Minibinder mutations against a Rhabditida RGS domain-containing protein

The binder covered a largely helical surface of an RGS domain-containing protein from Rhabditida, where an exposed phenylalanine lay among charged and polar side chains, with a short loop alongside. All structures and outcomes here were computed, and every judgment of binding rests on a prediction of the interface rather than a measurement.

Target sequence: MSFPVFHSFSRIAGERRRRSAELTIPSGSSQGSSPSPTCHHRLSPNEWTFAFDSMIRSEDGRLAFTDFLKSEYSDENIMFWWAVQQLRSSNANEDEFACQVRQMYDLYIAADSPHAINIDHDTRTEIIDRVEGAASAEPFPEDIYDRAQTHVYRLMEKDCFSRFVHTATYKELAKKLHLPQSFRFNGRTSPL

Starting binder, 63 residues: DDEFLNSVTDRLINEELSIEELEELLAELKKYKKENKSSLNPSDKRFIESMKNYIKYKIKKKQ

Backbone model:
Amino acid sequence: MSFPVFHSFSRIAGERRRRSAELTIPSGSSQGSSPSPTCHHRLSPNEWTFAFDSMIRSEDGRLAFTDFLKSEYSDENIMFWWAVQQLRSSNANEDEFACQVRQMYDLYIAADSPHAINIDHDTRTEIIDRVEGAASAEPFPEDIYDRAQTHVYRLMEKDCFSRFVHTATYKELAKKLHLPQSFRFNGRTSPL
Amino acid sequence: DDEFLNSVTDRLINEELSIEELEELLAELKKYKKENKSSLNPSDKRFIESMKNYIKYKIKKKQ
Repeated sequence: MSFPVFHSFSRIAGERRRRSAELTIPSGSSQGSSPSPTCHHRLSPNEWTFAFDSMIRSEDGRLAFTDFLKSEYSDENIMFWWAVQQLRSSNANEDEFACQVRQMYDLYIAADSPHAINIDHDTRTEIIDRVEGAASAEPFPEDIYDRAQTHVYRLMEKDCFSRFVHTATYKELAKKLHLPQSFRFNGRTSPL
Repeated sequence: DDEFLNSVTDRLINEELSIEELEELLAELKKYKKENKSSLNPSDKRFIESMKNYIKYKIKKKQ
């Protein structure tokens, strides 16, 4: 059985057609006017990190955030993050694991990758050495992508999430998932 | 796995927990991590750590 790495990754972006009316969001509830003079972020760093962690670990959260990241031309980060989650949780044998590592390398790391992630030089160089410098020297370490995963996670949390929390999509998601949403100008939290 | 962590998240968000209840939840997270050590990946461990830090923050805020 070959590893359908790409097929597993696309399960995030969109899969079965659960055609219920709940996916049809009327556009009539635009909240284009921001009444606040400034955005008062009352969340502590721990509350912020908890909100992001909770969101990205939810399937509904990943789907919504992926769509937002597509609009910002950076959805490769969450696709890579999720692919590493699947890689680490798979029961792949050594050959299957190596195949999956190489497919992810070609997709996200290689110089000509179609979905290159933005990671630091040292992390990229380490991965390149392990995949290309090894010259078919296996087995690959289980943690080969862990540093890169941490990097794209922090990128998404610090950069993209700060903009996502101001969207109507996030506000609806936060109600559904019971996430913190005290991003308003006063000390009161929305009850629902 | 996901059920337990989701339930802890729901409690932290939707309930006003006492310091004693927060400390019990912290202990449950430590036990969960120990009992599931072989099945937890680094991302799972990061999430558990985030929850622990959030609980500690809430305890400190109540003191």

In the starting model, binder Leu12 and Ile13 in helix 1 and Met51 and Tyr54 in helix 3 gathered around target Phe50. Binder Ser43, Asp44 and Phe47 met target Arg57, while binder Tyr57 lay against target Ser44, Asn46 and Glu47. Each new design was made from, and compared with, the best so far, called the working design.

1. N41S, S43G and S50A together reduced predicted binding, and no reliable pose emerged. In helix 3, binder Ser43 had hydrogen-bonded to target Arg57 and Gln85, and Ser50 to target Asp53, whereas loop residue Asn41 only grazed the target. Removing both hydroxyls may have mattered, but the three effects could not be separated.

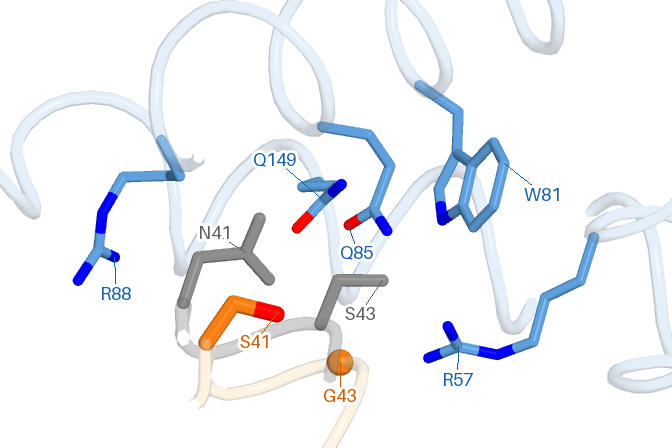
S43G and N41S near target Arg57, Gln85 and Arg88, with old side chains in gray, new ones in orange and target residues in blue. These views use one predicted model apiece and draw its polar contacts as dashes; the discussion ignores those that don't recur across predictions.

2. D44W was predicted to destabilize the complex. Binder Asp44, early in helix 3, had formed a salt bridge with target Arg57. The variant could not be placed with confidence, but a bulky, uncharged indole was plausibly a poor substitute at this polar spot.

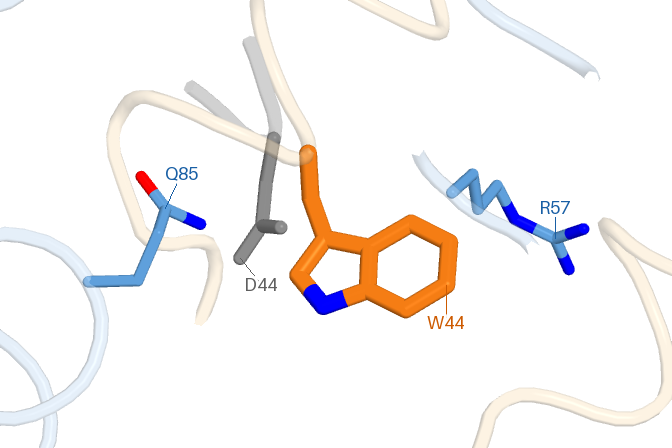
D44W beside target Arg57 and Gln85.

3. With D44Q, predicted binding was also reduced and the pose was uncertain. Glutamine is polar and smaller than tryptophan, yet equally unable to form the salt bridge. Both results suggested that the starting interface benefited from the charge on binder Asp44.

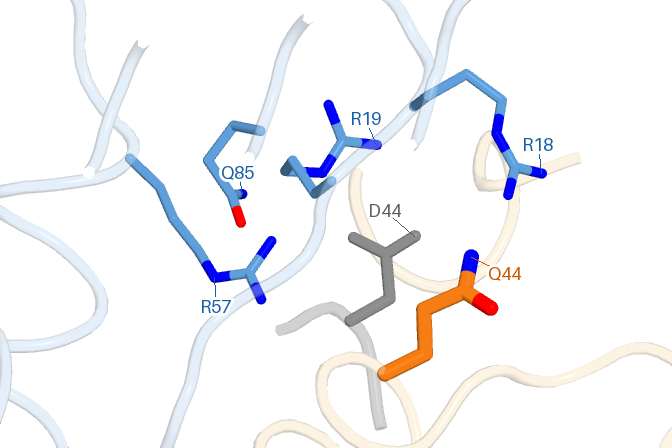
D44Q with target Arg18, Arg19, Arg57 and Gln85.

4. Combining I13E, D44E and Y57L sharply reduced predicted binding, leaving no dependable pose. Binder Ile13 had packed against target Phe50, His178 and Leu179, an unpromising setting for a carboxylate. However, Glu44 also lengthened the salt-bridging side chain, and Leu57 removed the ring that lay over target Ser44, Asn46 and Glu47, so any of them could have contributed.

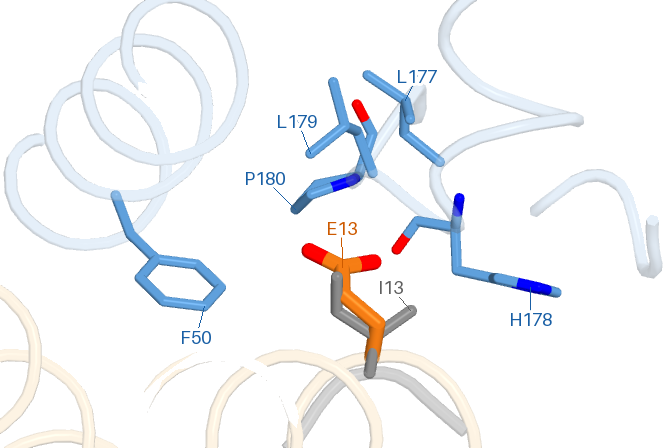
I13E, superposed on the earlier pose, near target Phe50, His178 and Leu179.

5. F47Q greatly improved predicted binding and gave the new working design. Binder Phe47, in helix 3, had rested on target Asp53 and Arg57. Glutamine kept both contacts and added a hydrogen bond to Arg57, so an amide probably suited this charged pair better than a phenyl ring. Binder Arg46 gained contact with target Thr150, and binder Asn53 with target Asn46. The improvement came despite losing the binder's Asp44 salt bridge, Ser50 hydrogen bond and Met51 packing.

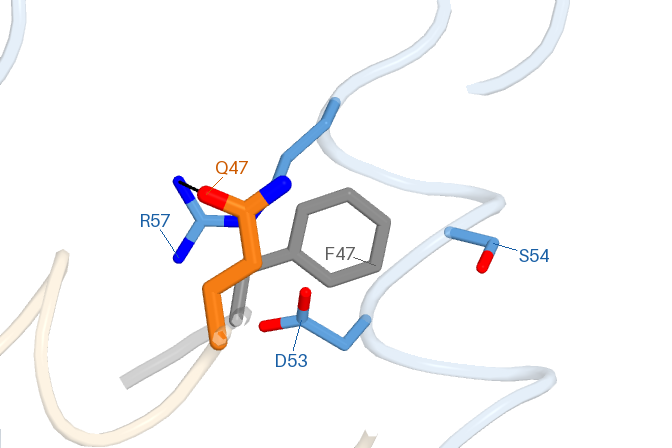
F47Q beside target Asp53, Ser54 and Arg57.

6. N41H, R46S and N53R were predicted to destabilize the complex severely, and the binder found no convincing position. Binder Arg46 had hydrogen-bonded to target Thr150 and packed on Tyr153, which serine would struggle to reach. Binder Asn41 and Asn53 had touched target Arg88 and Asn46, respectively, so three contact sites were altered at once.

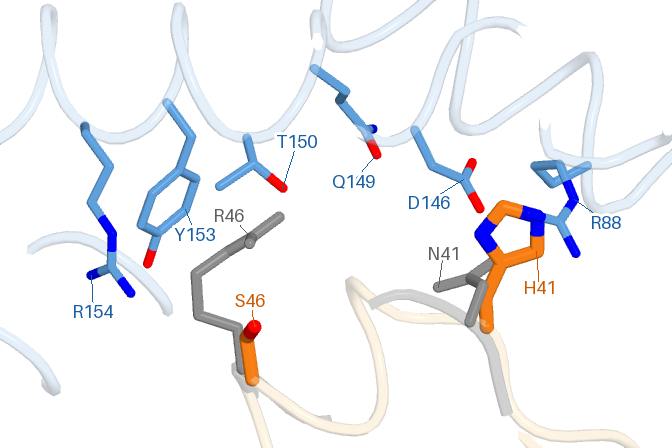
R46S and N41H, superposed on the earlier pose, with target Arg88, Thr150 and Tyr153.

7. After I13V, N41Y and Q47L, predicted binding was greatly reduced. The pose shifted: binder Val13 kept target Phe50 but exchanged His178 and Leu179 for Pro180, and binder Tyr41 met target Arg16. Binder Leu47 packed more widely than glutamine but could not hydrogen-bond to target Arg57, and binder Ser43 lost its bonds to that arginine too. New hydrogen bonds from binder Asn6 and Ser50 apparently did not compensate.

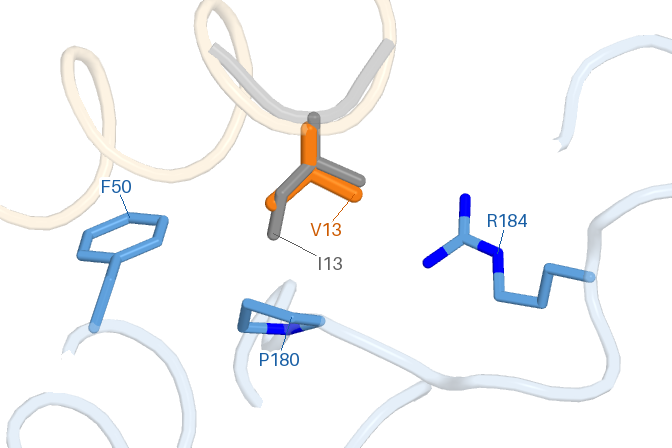
I13V with target Phe50, Pro180 and Arg184, the old binder superposed on the new pose.

8. M51Y alone reduced predicted binding substantially. Binder Met51, in helix 3, had only brushed target Phe50, whereas tyrosine packed on both Phe50 and Asp53. Meanwhile, binder Ser50 lost contact with target Thr49, and binder Asn53 with target Asn46. The larger ring may have gained its contacts by keeping the neighboring stretch of helix from seating properly.

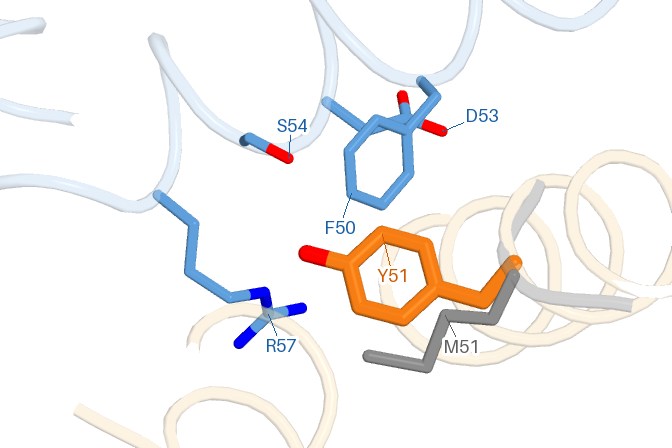
M51Y beside target Phe50, Asp53 and Arg57.

9. A design carrying R46K, M51L and Y57R was predicted to destabilize the complex strongly and had no trustworthy pose. Binder Tyr57 had both packed against target Glu47 and hydrogen-bonded to it. Arginine offered a complementary charge but gave up the aromatic ring. With the binder's Arg46 and Met51 also replaced, the cause remained open.

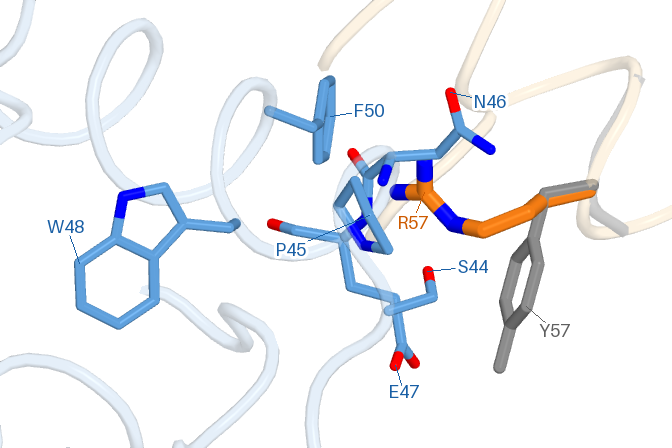
Y57R, superposed on the earlier pose, near target Ser44, Asn46 and Glu47.

10. Predicted binding was markedly reduced by N14K, R46Q and Q47F. Binder Lys14, in helix 1, touched target His178 without the hydrogen bond that asparagine had made. Binder Gln46 hydrogen-bonded to target Tyr153 but lost Thr150. Restoring binder Phe47 removed the glutamine's bond to target Arg57, while the Asp44 salt bridge returned. This agreed with the preference for glutamine seen in design 5, although the other mutations may have added to the loss.

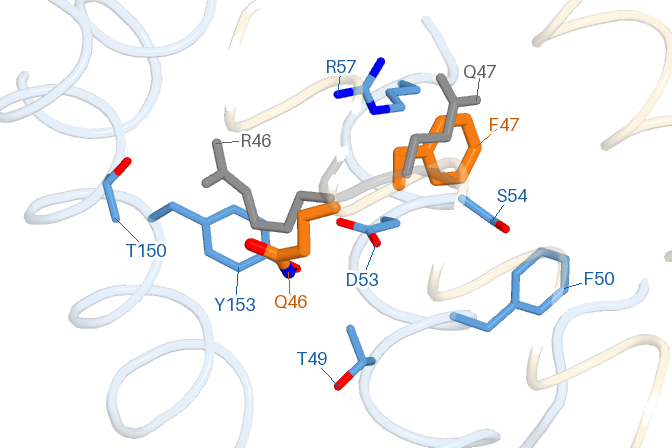
R46Q and Q47F with target Asp53, Arg57, Thr150 and Tyr153.

11. P42N, S50T and M51W, all in helix 3, greatly reduced predicted binding and left the placement unresolved. Binder Pro42 had packed on target Asp146, and binder Ser50 on target Thr49. Tryptophan at binder position 51 may have crowded the interface, as tyrosine seemed to, but it was not tested alone.

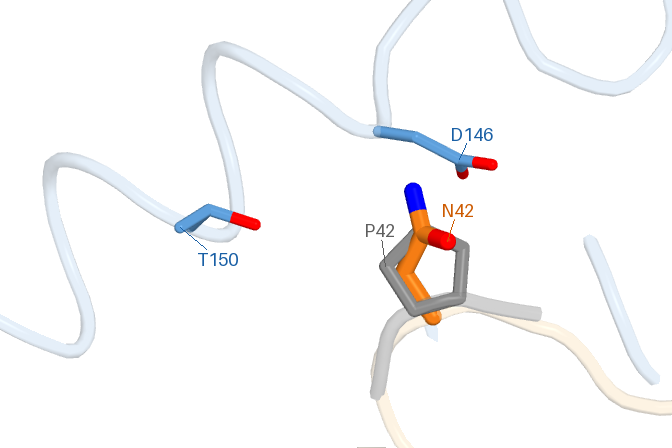
P42N, superposed on the earlier pose, near target Asp146 and Thr150.

12. I13L was predicted to stabilize the complex and was carried forward alongside F47Q. Binder Leu13 touched the same target residues as isoleucine, namely Phe50, His178 and Leu179, and binder Met51 regained its packing on Phe50. Leucine branches farther from the backbone and favors helices, which may have let this hydrophobic cluster settle more comfortably.

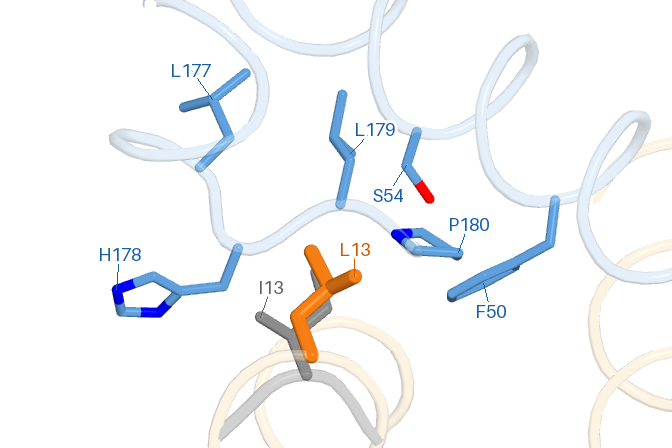
I13L among target Phe50, His178 and Leu179.

13. S7K left predicted binding essentially unchanged and was not kept. Neither serine nor lysine at this helix 1 position made a persistent contact with the target, so the added charge probably had little to act on.

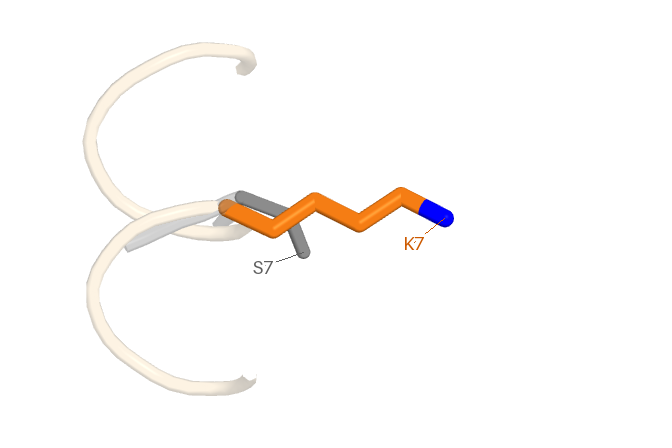
S7K, with no target residue close enough to be drawn.

14. With L13I, M51L and Y54W, predicted binding was heavily reduced. The binder adopted a different pose, in which its Ile13 left the cluster for target Thr49, Tyr153 and Arg57, and its Leu51 merely grazed target Asn46. Binder Trp54 kept target Phe50 but traded Glu47 and Pro180 for Thr49 and Asp53. Since isoleucine had supported the original pose before, the helix 3 mutations seemed likelier causes of the rearrangement.

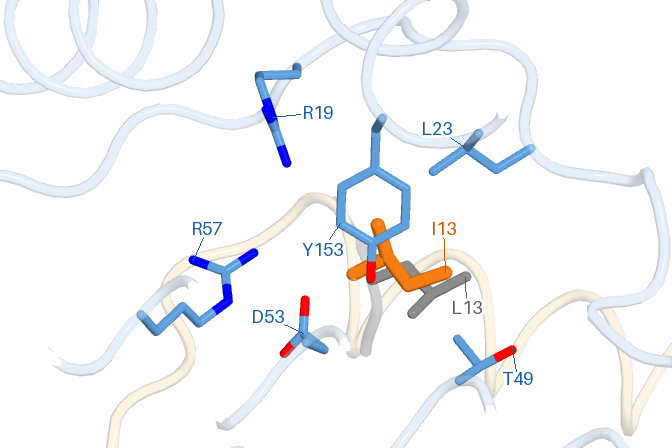
L13I with target Thr49, Arg57 and Tyr153, the old binder superposed on the new pose.

15. S39K, I48A and S50I improved predicted binding, and all three entered the working design. Binder positions 39, in helix 2, and 48, in helix 3, had no lasting target contacts before or after. Binder Ser50 had packed only on target Thr49, whereas isoleucine also reached Phe50 and Asp53. Binder Thr9 gained contact with Phe50 as Met51 lost it. The broader nonpolar packing of Ile50 was a plausible explanation, though no design isolated it.

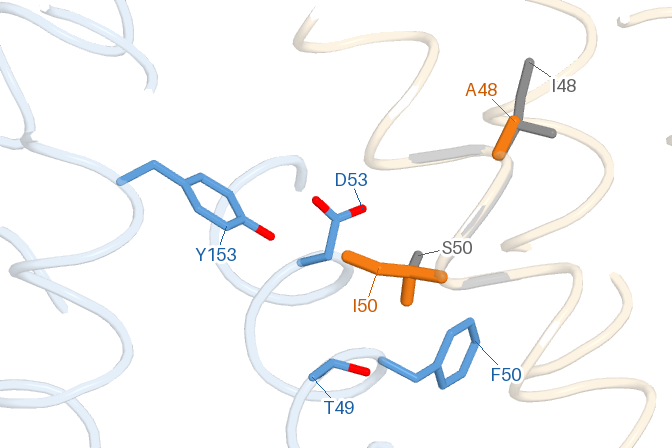
S50I and I48A with target Thr49, Phe50 and Asp53, the old binder superposed on the new pose.

16. D10R, I50L and Y54L were predicted to destabilize the complex and were not retained. Binder position 10 stayed clear of the target, and Leu50 kept isoleucine's partners. Binder Leu54 held target Glu47 and Phe50 but exchanged Pro180 for Asn46, and binder Tyr57 lost its hydrogen bond to Glu47. These changes pointed tentatively to the loss of the Tyr54 ring.

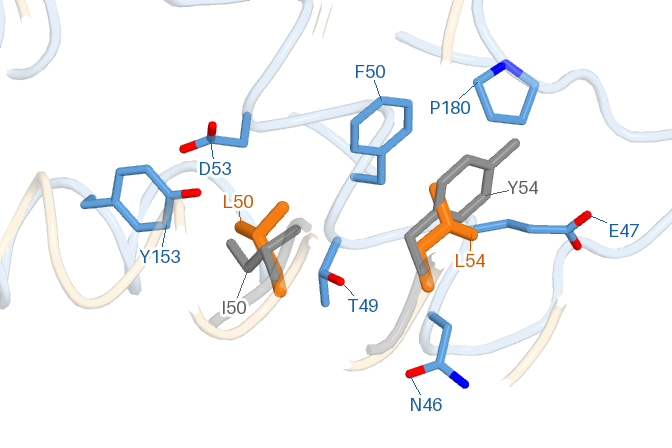
I50L and Y54L near target Glu47, Thr49, Phe50 and Pro180.

Design 15 was the best overall, carrying I13L, S39K, F47Q, I48A and S50I. Its interface was modelled with confidence, and its predicted binding was greatly improved over the start.

Final binder: DDEFLNSVTDRLLNEELSIEELEELLAELKKYKKENKSKLNPSDKRQAEIMKNYIKYKIKKKQ

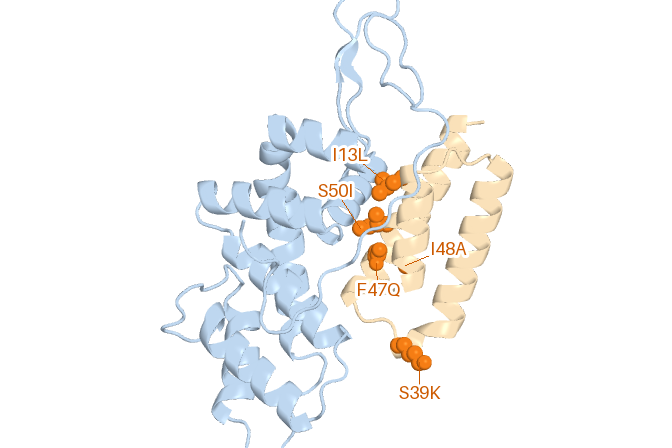
The final complex, with the target in pale blue, the binder in pale orange and side chains that differ from the start as orange spheres.

The predictions favored a binder that surrounded target Phe50 with nonpolar packing from Thr9, Leu12, Leu13, Ile50 and Tyr54, and answered target Arg57 with hydrogen bonds from Ser43 and Gln47. The firmest evidence, from single mutations, supported glutamine over phenylalanine at binder position 47 and leucine over isoleucine at 13. Isoleucine at 50 was favored only as part of a combination. Around the edges, the best model paired binder Tyr57 with target Glu47, Asn14 with His178, Arg46 with Tyr153 and Pro42 with Asp146, although these binder residues were only ever changed alongside others.

The predictions argued against a large aromatic at binder position 51 and against tryptophan or glutamine at 44, even though the Asp44 salt bridge was absent from the final model. Less directly, they discouraged a charge at 13 and replacement of either tyrosine. Extra contacts were not enough in themselves: the favored side chains were polar beside target Arg57 and offered nonpolar surface around target Phe50 without unseating their neighbors.